The target is a Tim44-like domain-containing protein from Bacillota.

Target sequence: MPILREFDLDIPYVKSSGDKEDYEKNWKQQRREFRDEIRCVASLFECHFEKFKTEKCWKLLVECVERIVDERVIGEDICIVQVELNIERYFQLSNIEKKKLILKLLKNGIEKIIDEKGWNKQLFESAYQQVIDCNYINERIWKQPKKSPNRKHIAEVFCEHDIDKFEISIIVKNNEGEVVKREKLITERPNEWAFTKHFGKLKWISSNEVTLVNKNESKQWIVQI

Starting minibinder: MEKVFRKAKIKAYRKVYEEVEKLMEKARKDGDDDDDEWDEAYYESREEAEKLLKKEFWKLLNK

Folding the sequences together gives this model.
Amino acid sequence: MPILREFDLDIPYVKSSGDKEDYEKNWKQQRREFRDEIRCVASLFECHFEKFKTEKCWKLLVECVERIVDERVIGEDICIVQVELNIERYFQLSNIEKKKLILKLLKNGIEKIIDEKGWNKQLFESAYQQVIDCNYINERIWKQPKKSPNRKHIAEVFCEHDIDKFEISIIVKNNEGEVVKREKLITERPNEWAFTKHFGKLKWISSNEVTLVNKNESKQWIVQI
Amino acid sequence: MEKVFRKAKIKAYRKVYEEVEKLMEKARKDGDDDDDEWDEAYYESREEAEKLLKKEFWKLLNK
Repeated sequence: MPILREFDLDIPYVKSSGDKEDYEKNWKQQRREFRDEIRCVASLFECHFEKFKTEKCWKLLVECVERIVDERVIGEDICIVQVELNIERYFQLSNIEKKKLILKLLKNGIEKIIDEKGWNKQLFESAYQQVIDCNYINERIWKQPKKSPNRKHIAEVFCEHDIDKFEISIIVKNNEGEVVKREKLITERPNEWAFTKHFGKLKWISSNEVTLVNKNESKQWIVQI
Repeated sequence: MEKVFRKAKIKAYRKVYEEVEKLMEKARKDGDDDDDEWDEAYYESREEAEKLLKKEFWKLLNK
């Protein structure tokens, strides 16, 4: 029985022409931007969603369309449903307005799937409320903080996931919890495929130098205290 | 057109999910997996899913 792991939004290509030039020129860029922007809210929802074993479903996909043409929930392992969205209007919104709309789109689509599958709505309500309660702020520490060799300092990798960017910082605190150093290392596209490659390991080189090494170990970012 | 795009999307995501599951099954057998590692592996493979989506979309349109 799979675990329901992923909740995502898409703006599907719906032009009747179907030619490659129209796809590449007029729609691909807009879709990429939309999919990047929604991840901060979708991943925050995923973070607060308790693992749920289903018969077949591991992914819910909400297709956001100008006009709903298919009311059905489609699929079993990947469950797909349409909700209405004015894409041009979405891109005119402020970041907080975008975040609120993204959660609304997720909720509307998920509820259609819940109704079709007969799933318990309460499994999802806590995650919606937690996103709202934290004011849509997606901040986290990557893995576990590391103590310095002399045990006087603790370093952590602090991540800020927003509409338009993902920022990675090293924060160094003393044993009293006071920040003695904070250095922003990386600004990246706000999509997991773009930023997760930076997360290899956090290690102290000495009692006054700490480094983040990327996954393939081709690059590192050194912070001096 | 939307049905073809959706069909390609399903094929792409299903293939990536199956590949990640095979990798995580090996990791479980070796005793070095956890659920966070599965999520990280899947998210890292999403760009490959998008490349496959594009390939499958045009393949299905040309049938």

All structures and outcomes below are computed predictions, plausible but untested by experiment.

## Mutant 1

Problem: What do W38E and E44S do to the starting binder?

Solution: Predicted affinity decreases, so the starting design remains the running best. In helix 2, W38 lay against target R5 and E44 paired with target K215. Losing either contact could matter.

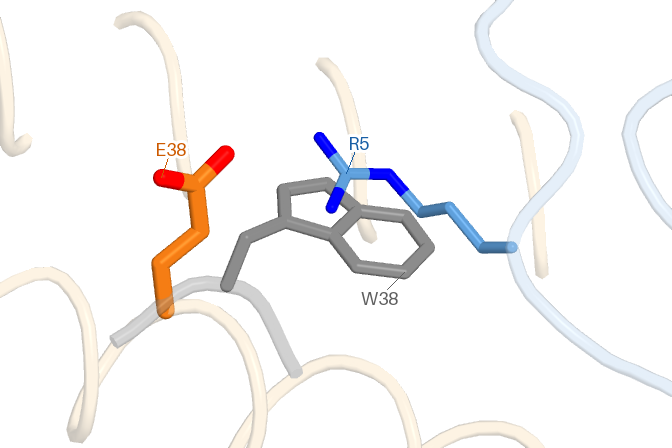
W38E overlaid on the earlier pose, with the old side chain gray, the new one orange and target R5 blue. The close-ups each come from a single predicted structure, whose polar contacts are dashed; the text follows the consensus of the predictions, so the two can differ.

## Mutant 2

Problem: How do R6M, Y13L and Y17V in helix 1 fare?

Solution: The modelled interaction gets much weaker. R6 formed a salt bridge with target E63, binder Y13 hydrogen-bonded to target R35, and both tyrosines touched target W58. No reliable pose emerges, but the nonpolar replacements cannot supply those polar bonds.

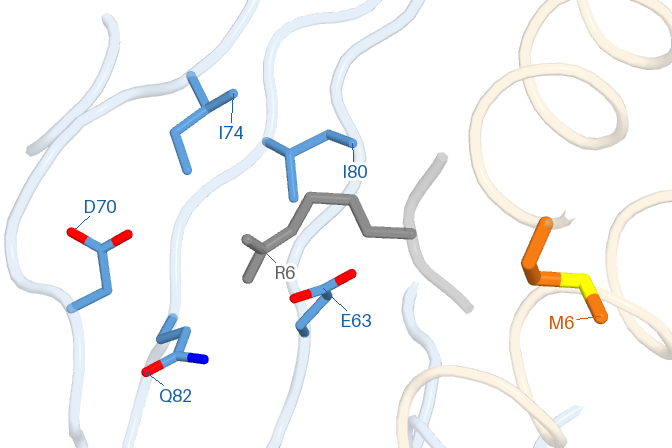
R6M overlaid on the earlier pose, near target E63 and I80.

## Mutant 3

Problem: What follows from I10K with Y17V?

Solution: Predicted affinity falls sharply. I10 rested on target I80, and Y17 on target W58. Lysine may suit its greasy neighbour poorly, and valine may not reach the tryptophan.

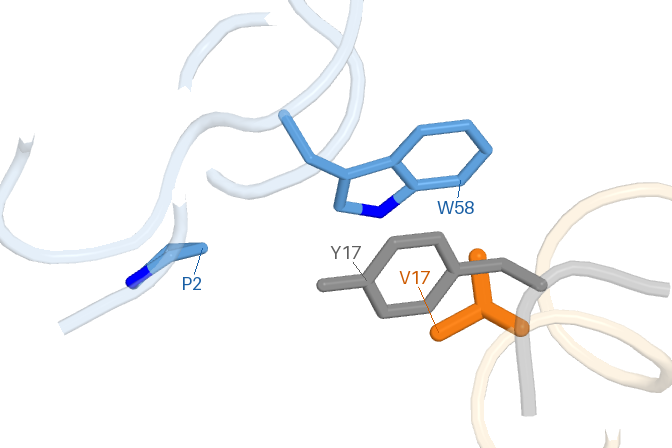
Y17V overlaid on the earlier pose, near target P2 and W58.

## Mutant 4

Problem: What happens with F5L, Y42H and E47W?

Solution: They are predicted to be strongly deleterious. F5 touched target P12, Y13 and R31, Y42 hydrogen-bonded to target E6, and E47 met target W193. Without a dependable pose, the cause is unresolved.

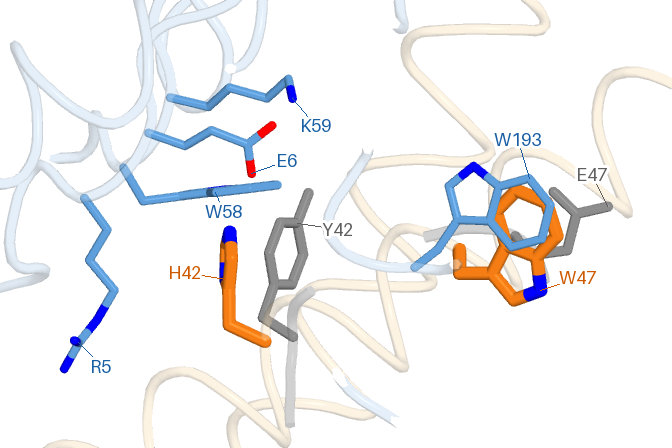
Y42H and E47W overlaid on the earlier pose, near target E6, W58 and W193.

## Mutant 5

Problem: How does helix 2 take E40I and Y43L?

Solution: The modelled interaction weakens. E40 only grazed target K215, whereas Y43 hydrogen-bonded to target E46 and touched target E192. The new side chains cannot be placed reliably, leaving the reason unclear.

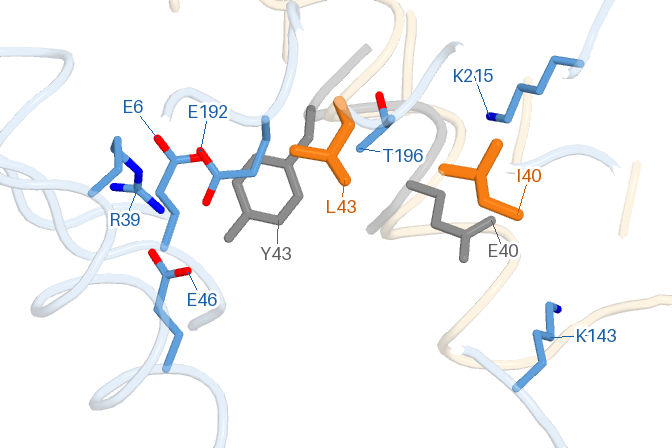
Y43L and E40I with target E46, E192 and K215.

## Mutant 6

Problem: What is the effect of M1D, Y13L and E37Y?

Solution: Predicted affinity drops steeply. M1 lay against target Y13, K15 and G18, while E37 had no lasting partner. Leucine at 13 again removes the group that bonded to target R35, though its share is not isolated.

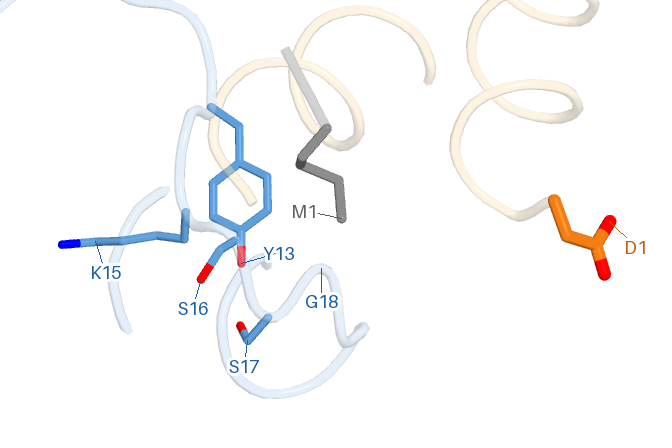
M1D overlaid on the earlier pose, near target Y13, K15 and G18.

## Mutant 7

Problem: How do Y13N, Y17H and F57W compare with the running best?

Solution: The modelled interaction is far weaker. The smaller residues may cover target W58 less well than the tyrosines did, and tryptophan may crowd the place F57 occupied against target Y13 and Y23.

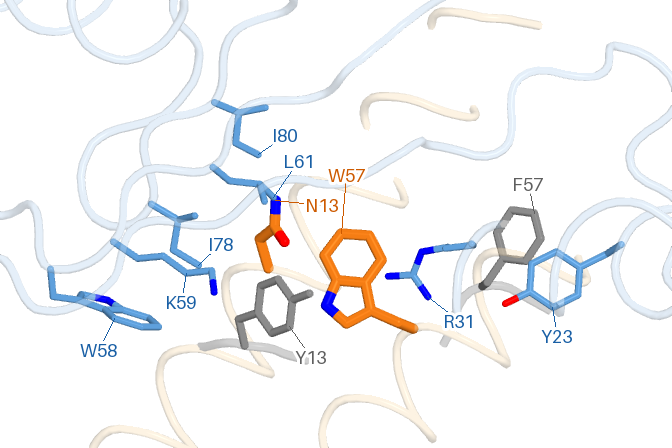
Y13N and F57W overlaid on the earlier pose, near target Y23, W58 and K59.

## Mutant 8

Problem: What do Y43A and W58L do in helix 2?

Solution: Predicted affinity increases greatly, making this the running best. A43 gives up the hydrogen bond to target E46 and sits against target E192 and T196. L58 keeps only target Y23 from the tryptophan's broader footprint.

Binder D34 and D36 gain contacts with target K143, while M1 loses its packing. Smaller side chains may let the helix settle better, but neither mutation can be credited alone.

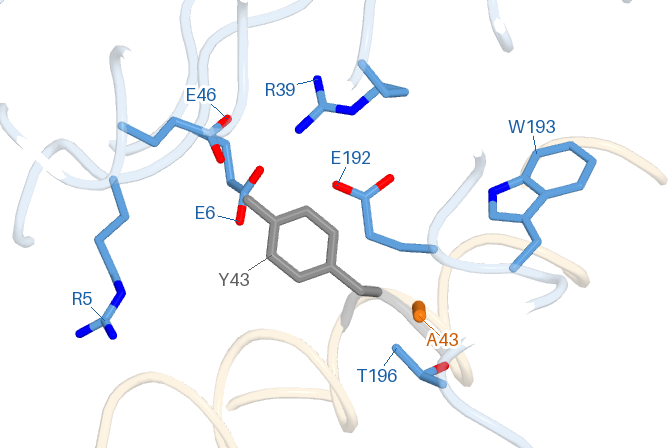
Y43A with target E46, E192 and T196.

## Mutant 9

Problem: What comes of adding F5Y, Y13Q and E50D?

Solution: The set is predicted to be highly deleterious and is dropped. The binder adopts another pose, where none of the new residues holds a steady contact. Position 13 loses its hydrogen bond to target R35, and position 50 its salt bridges to target R31 and R35.

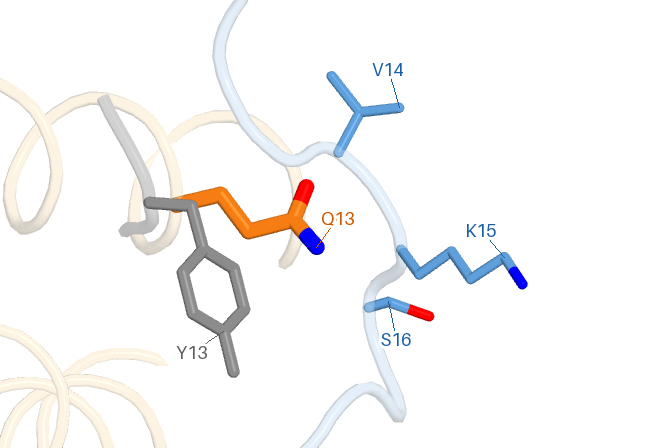
Y13Q with the old binder overlaid on the new pose, near target V14, K15 and S16.

## Mutant 10

Problem: How does F5Y fare alongside L53F?

Solution: Predicted affinity decreases. Neither position had a steady partner in the running best. Now Y5 hydrogen-bonds to target D10 and R31, and F53 leans on that arginine. However, binder K9 loses target E63, binder Y13 loses target I78 and L58 loses target Y23, which may outweigh the gains.

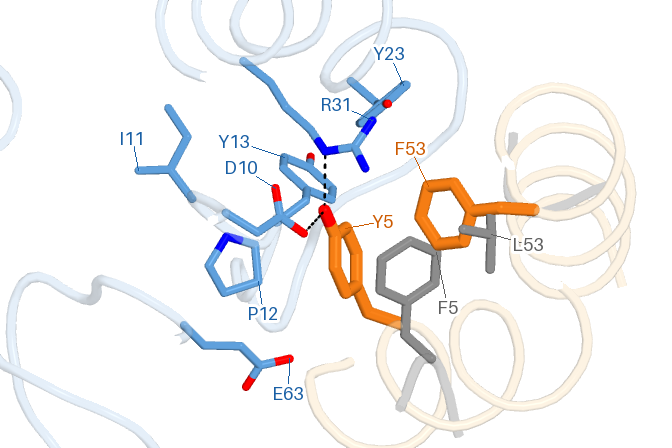
F5Y and L53F with target D10, P12 and R31.

## Mutant 11

Problem: What results from F5Y, Y13Q and R14N?

Solution: The modelled interaction weakens greatly, and no trustworthy pose remains. Binder Y13 had touched target R35, W58, K59 and I78. R14 had a salt bridge with target D77, which neutral asparagine cannot reproduce.

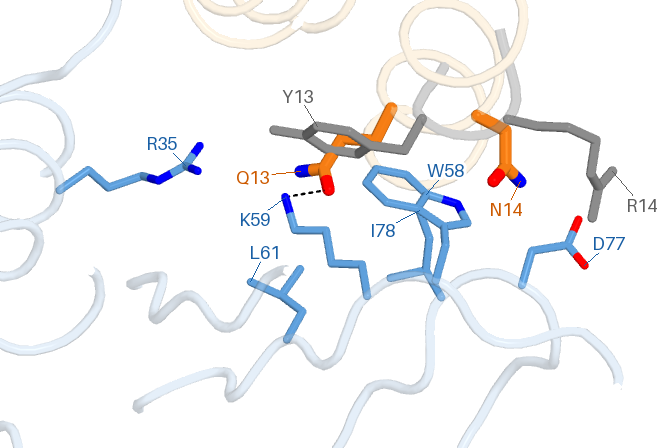
Y13Q and R14N with target R35, K59 and D77.

## Mutant 12

Problem: What about just F5Y and R14N?

Solution: Predicted affinity decreases. Y5 bonds to target D10 and R31, but N14 merely brushes target D77, and contacts with target K143 are lost. The drop is smaller than in mutant 11, suggesting that Y13Q is costly in this background.

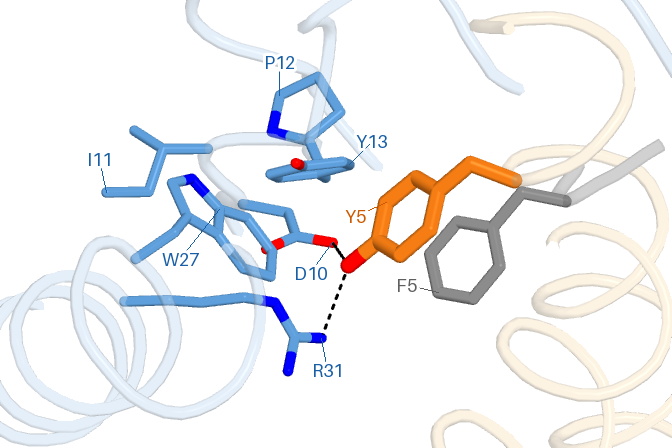
F5Y with target D10, P12, W27 and R31.

## Mutant 13

Problem: What do F5Y, K54E and L61M do together?

Solution: They are predicted to be beneficial and join the running best. K54 sat beside the likewise positive target K28, whereas E54 forms a salt bridge with it, despite nearby target E24. Y5 hydrogen-bonds to target R31, and position 61 shifts from target G18 and Y23 to D19 and K20. The charge reversal plausibly helps, but is not tested alone.

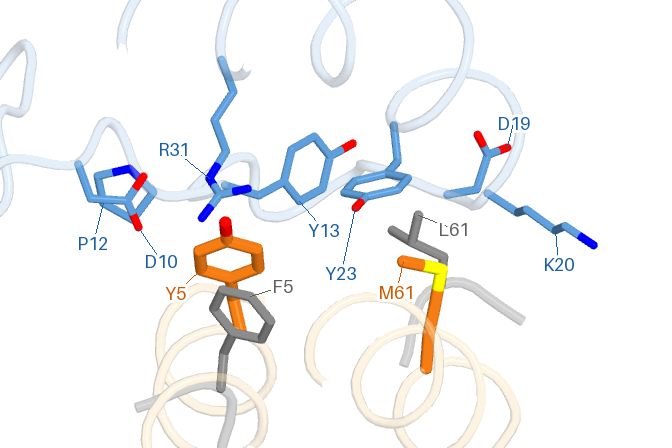
L61M and F5Y with target D19, K20 and R31.

## Mutant 14

Problem: How does helix 1 respond to R14Y and Y17F?

Solution: The modelled interaction gets much weaker, so neither is kept. Y14 still touches target D77 but lacks the salt bridge, while F17 retains the packing on target W58. The lost charge seems the likelier cause, although Y17's hydroxyl may also count.

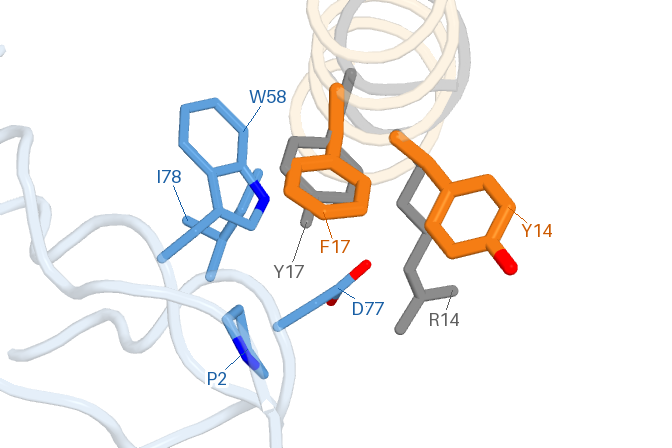
R14Y and Y17F with target W58 and D77.

## Mutant 15

Problem: What happens with R14N, D34P and W38F?

Solution: Predicted affinity falls greatly, and the running best stands. N14 forfeits the salt bridge to target D77, and the smaller F38 keeps target R5 but loses target W58. Both losses may contribute. Loop position 34 has no steady contact before or after.

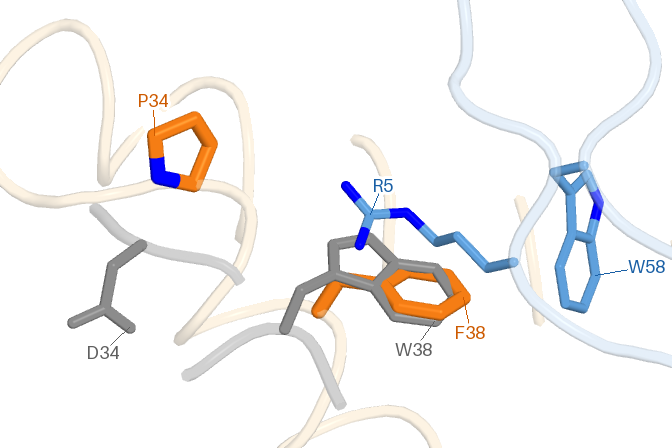
W38F and D34P with target R5 and W58.

## Mutant 16

Problem: What is the effect of Y13Q, E50D and L53F?

Solution: The modelled interaction gets stronger, and all three are kept. Q13 hydrogen-bonds to target K59 instead of R35 and touches target I78. The shorter D50 preserves the salt bridges to target R31 and R35, and F53 rests against target R31, which leucine only grazed. Each mutation appeared earlier in a losing mutant, so their value apparently depends on the surrounding sequence.

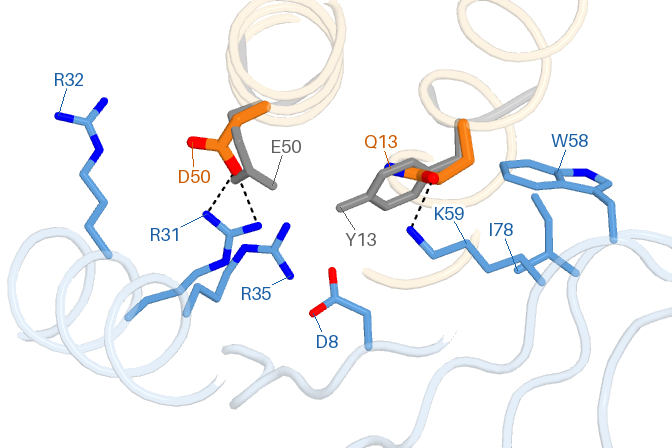
Y13Q and E50D with target R31, R35, K59 and I78.

## What the target wants

The overall best is mutant 16, whose predicted affinity is far above the start's. It carries F5Y, Y13Q, Y43A, E50D, L53F, K54E, W58L and L61M.

Final sequence: MEKVYRKAKIKAQRKVYEEVEKLMEKARKDGDDDDDEWDEAYAESREEADKLFEKEFLKLMNK

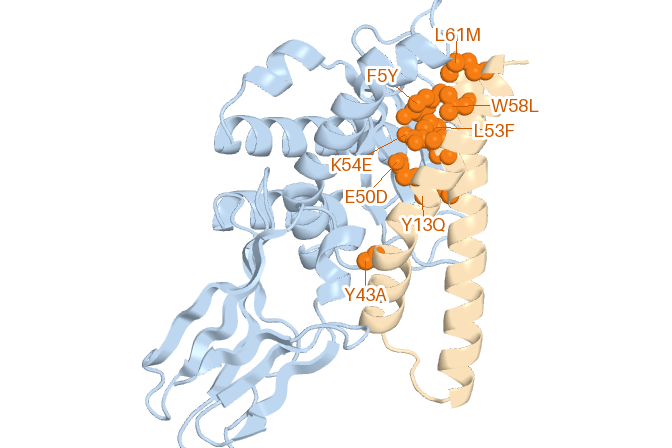
The final complex, with the target pale blue, the binder pale orange and side chains that differ from the start as orange spheres.

On binder helix 1, the predictions favor positive residues at 6, 9 and 14, facing target E63, D10 and D77. Packing comes from Y5 against target P12 and Y13, I10 against target I80, and Y17 against target W58. Position 13 takes a hydrogen-bonding tyrosine or, in the final background, glutamine.

On helix 2, they favor acidic residues at 35 and 39 for target R5, at 44 for target K215, at 50 for target R31 and R35, and at 54 for target K28. Binder R46 pairs with target E6, D8 and E192. Aromatic rings at 38, 42, 53 and 57 supply packing, and smaller residues at 43 and 58 are favored as a pair.

The predictions disfavor every mutant that removes the charge at 14, shrinks W38, replaces Y17 or puts leucine at 13, although each of those changes came with others.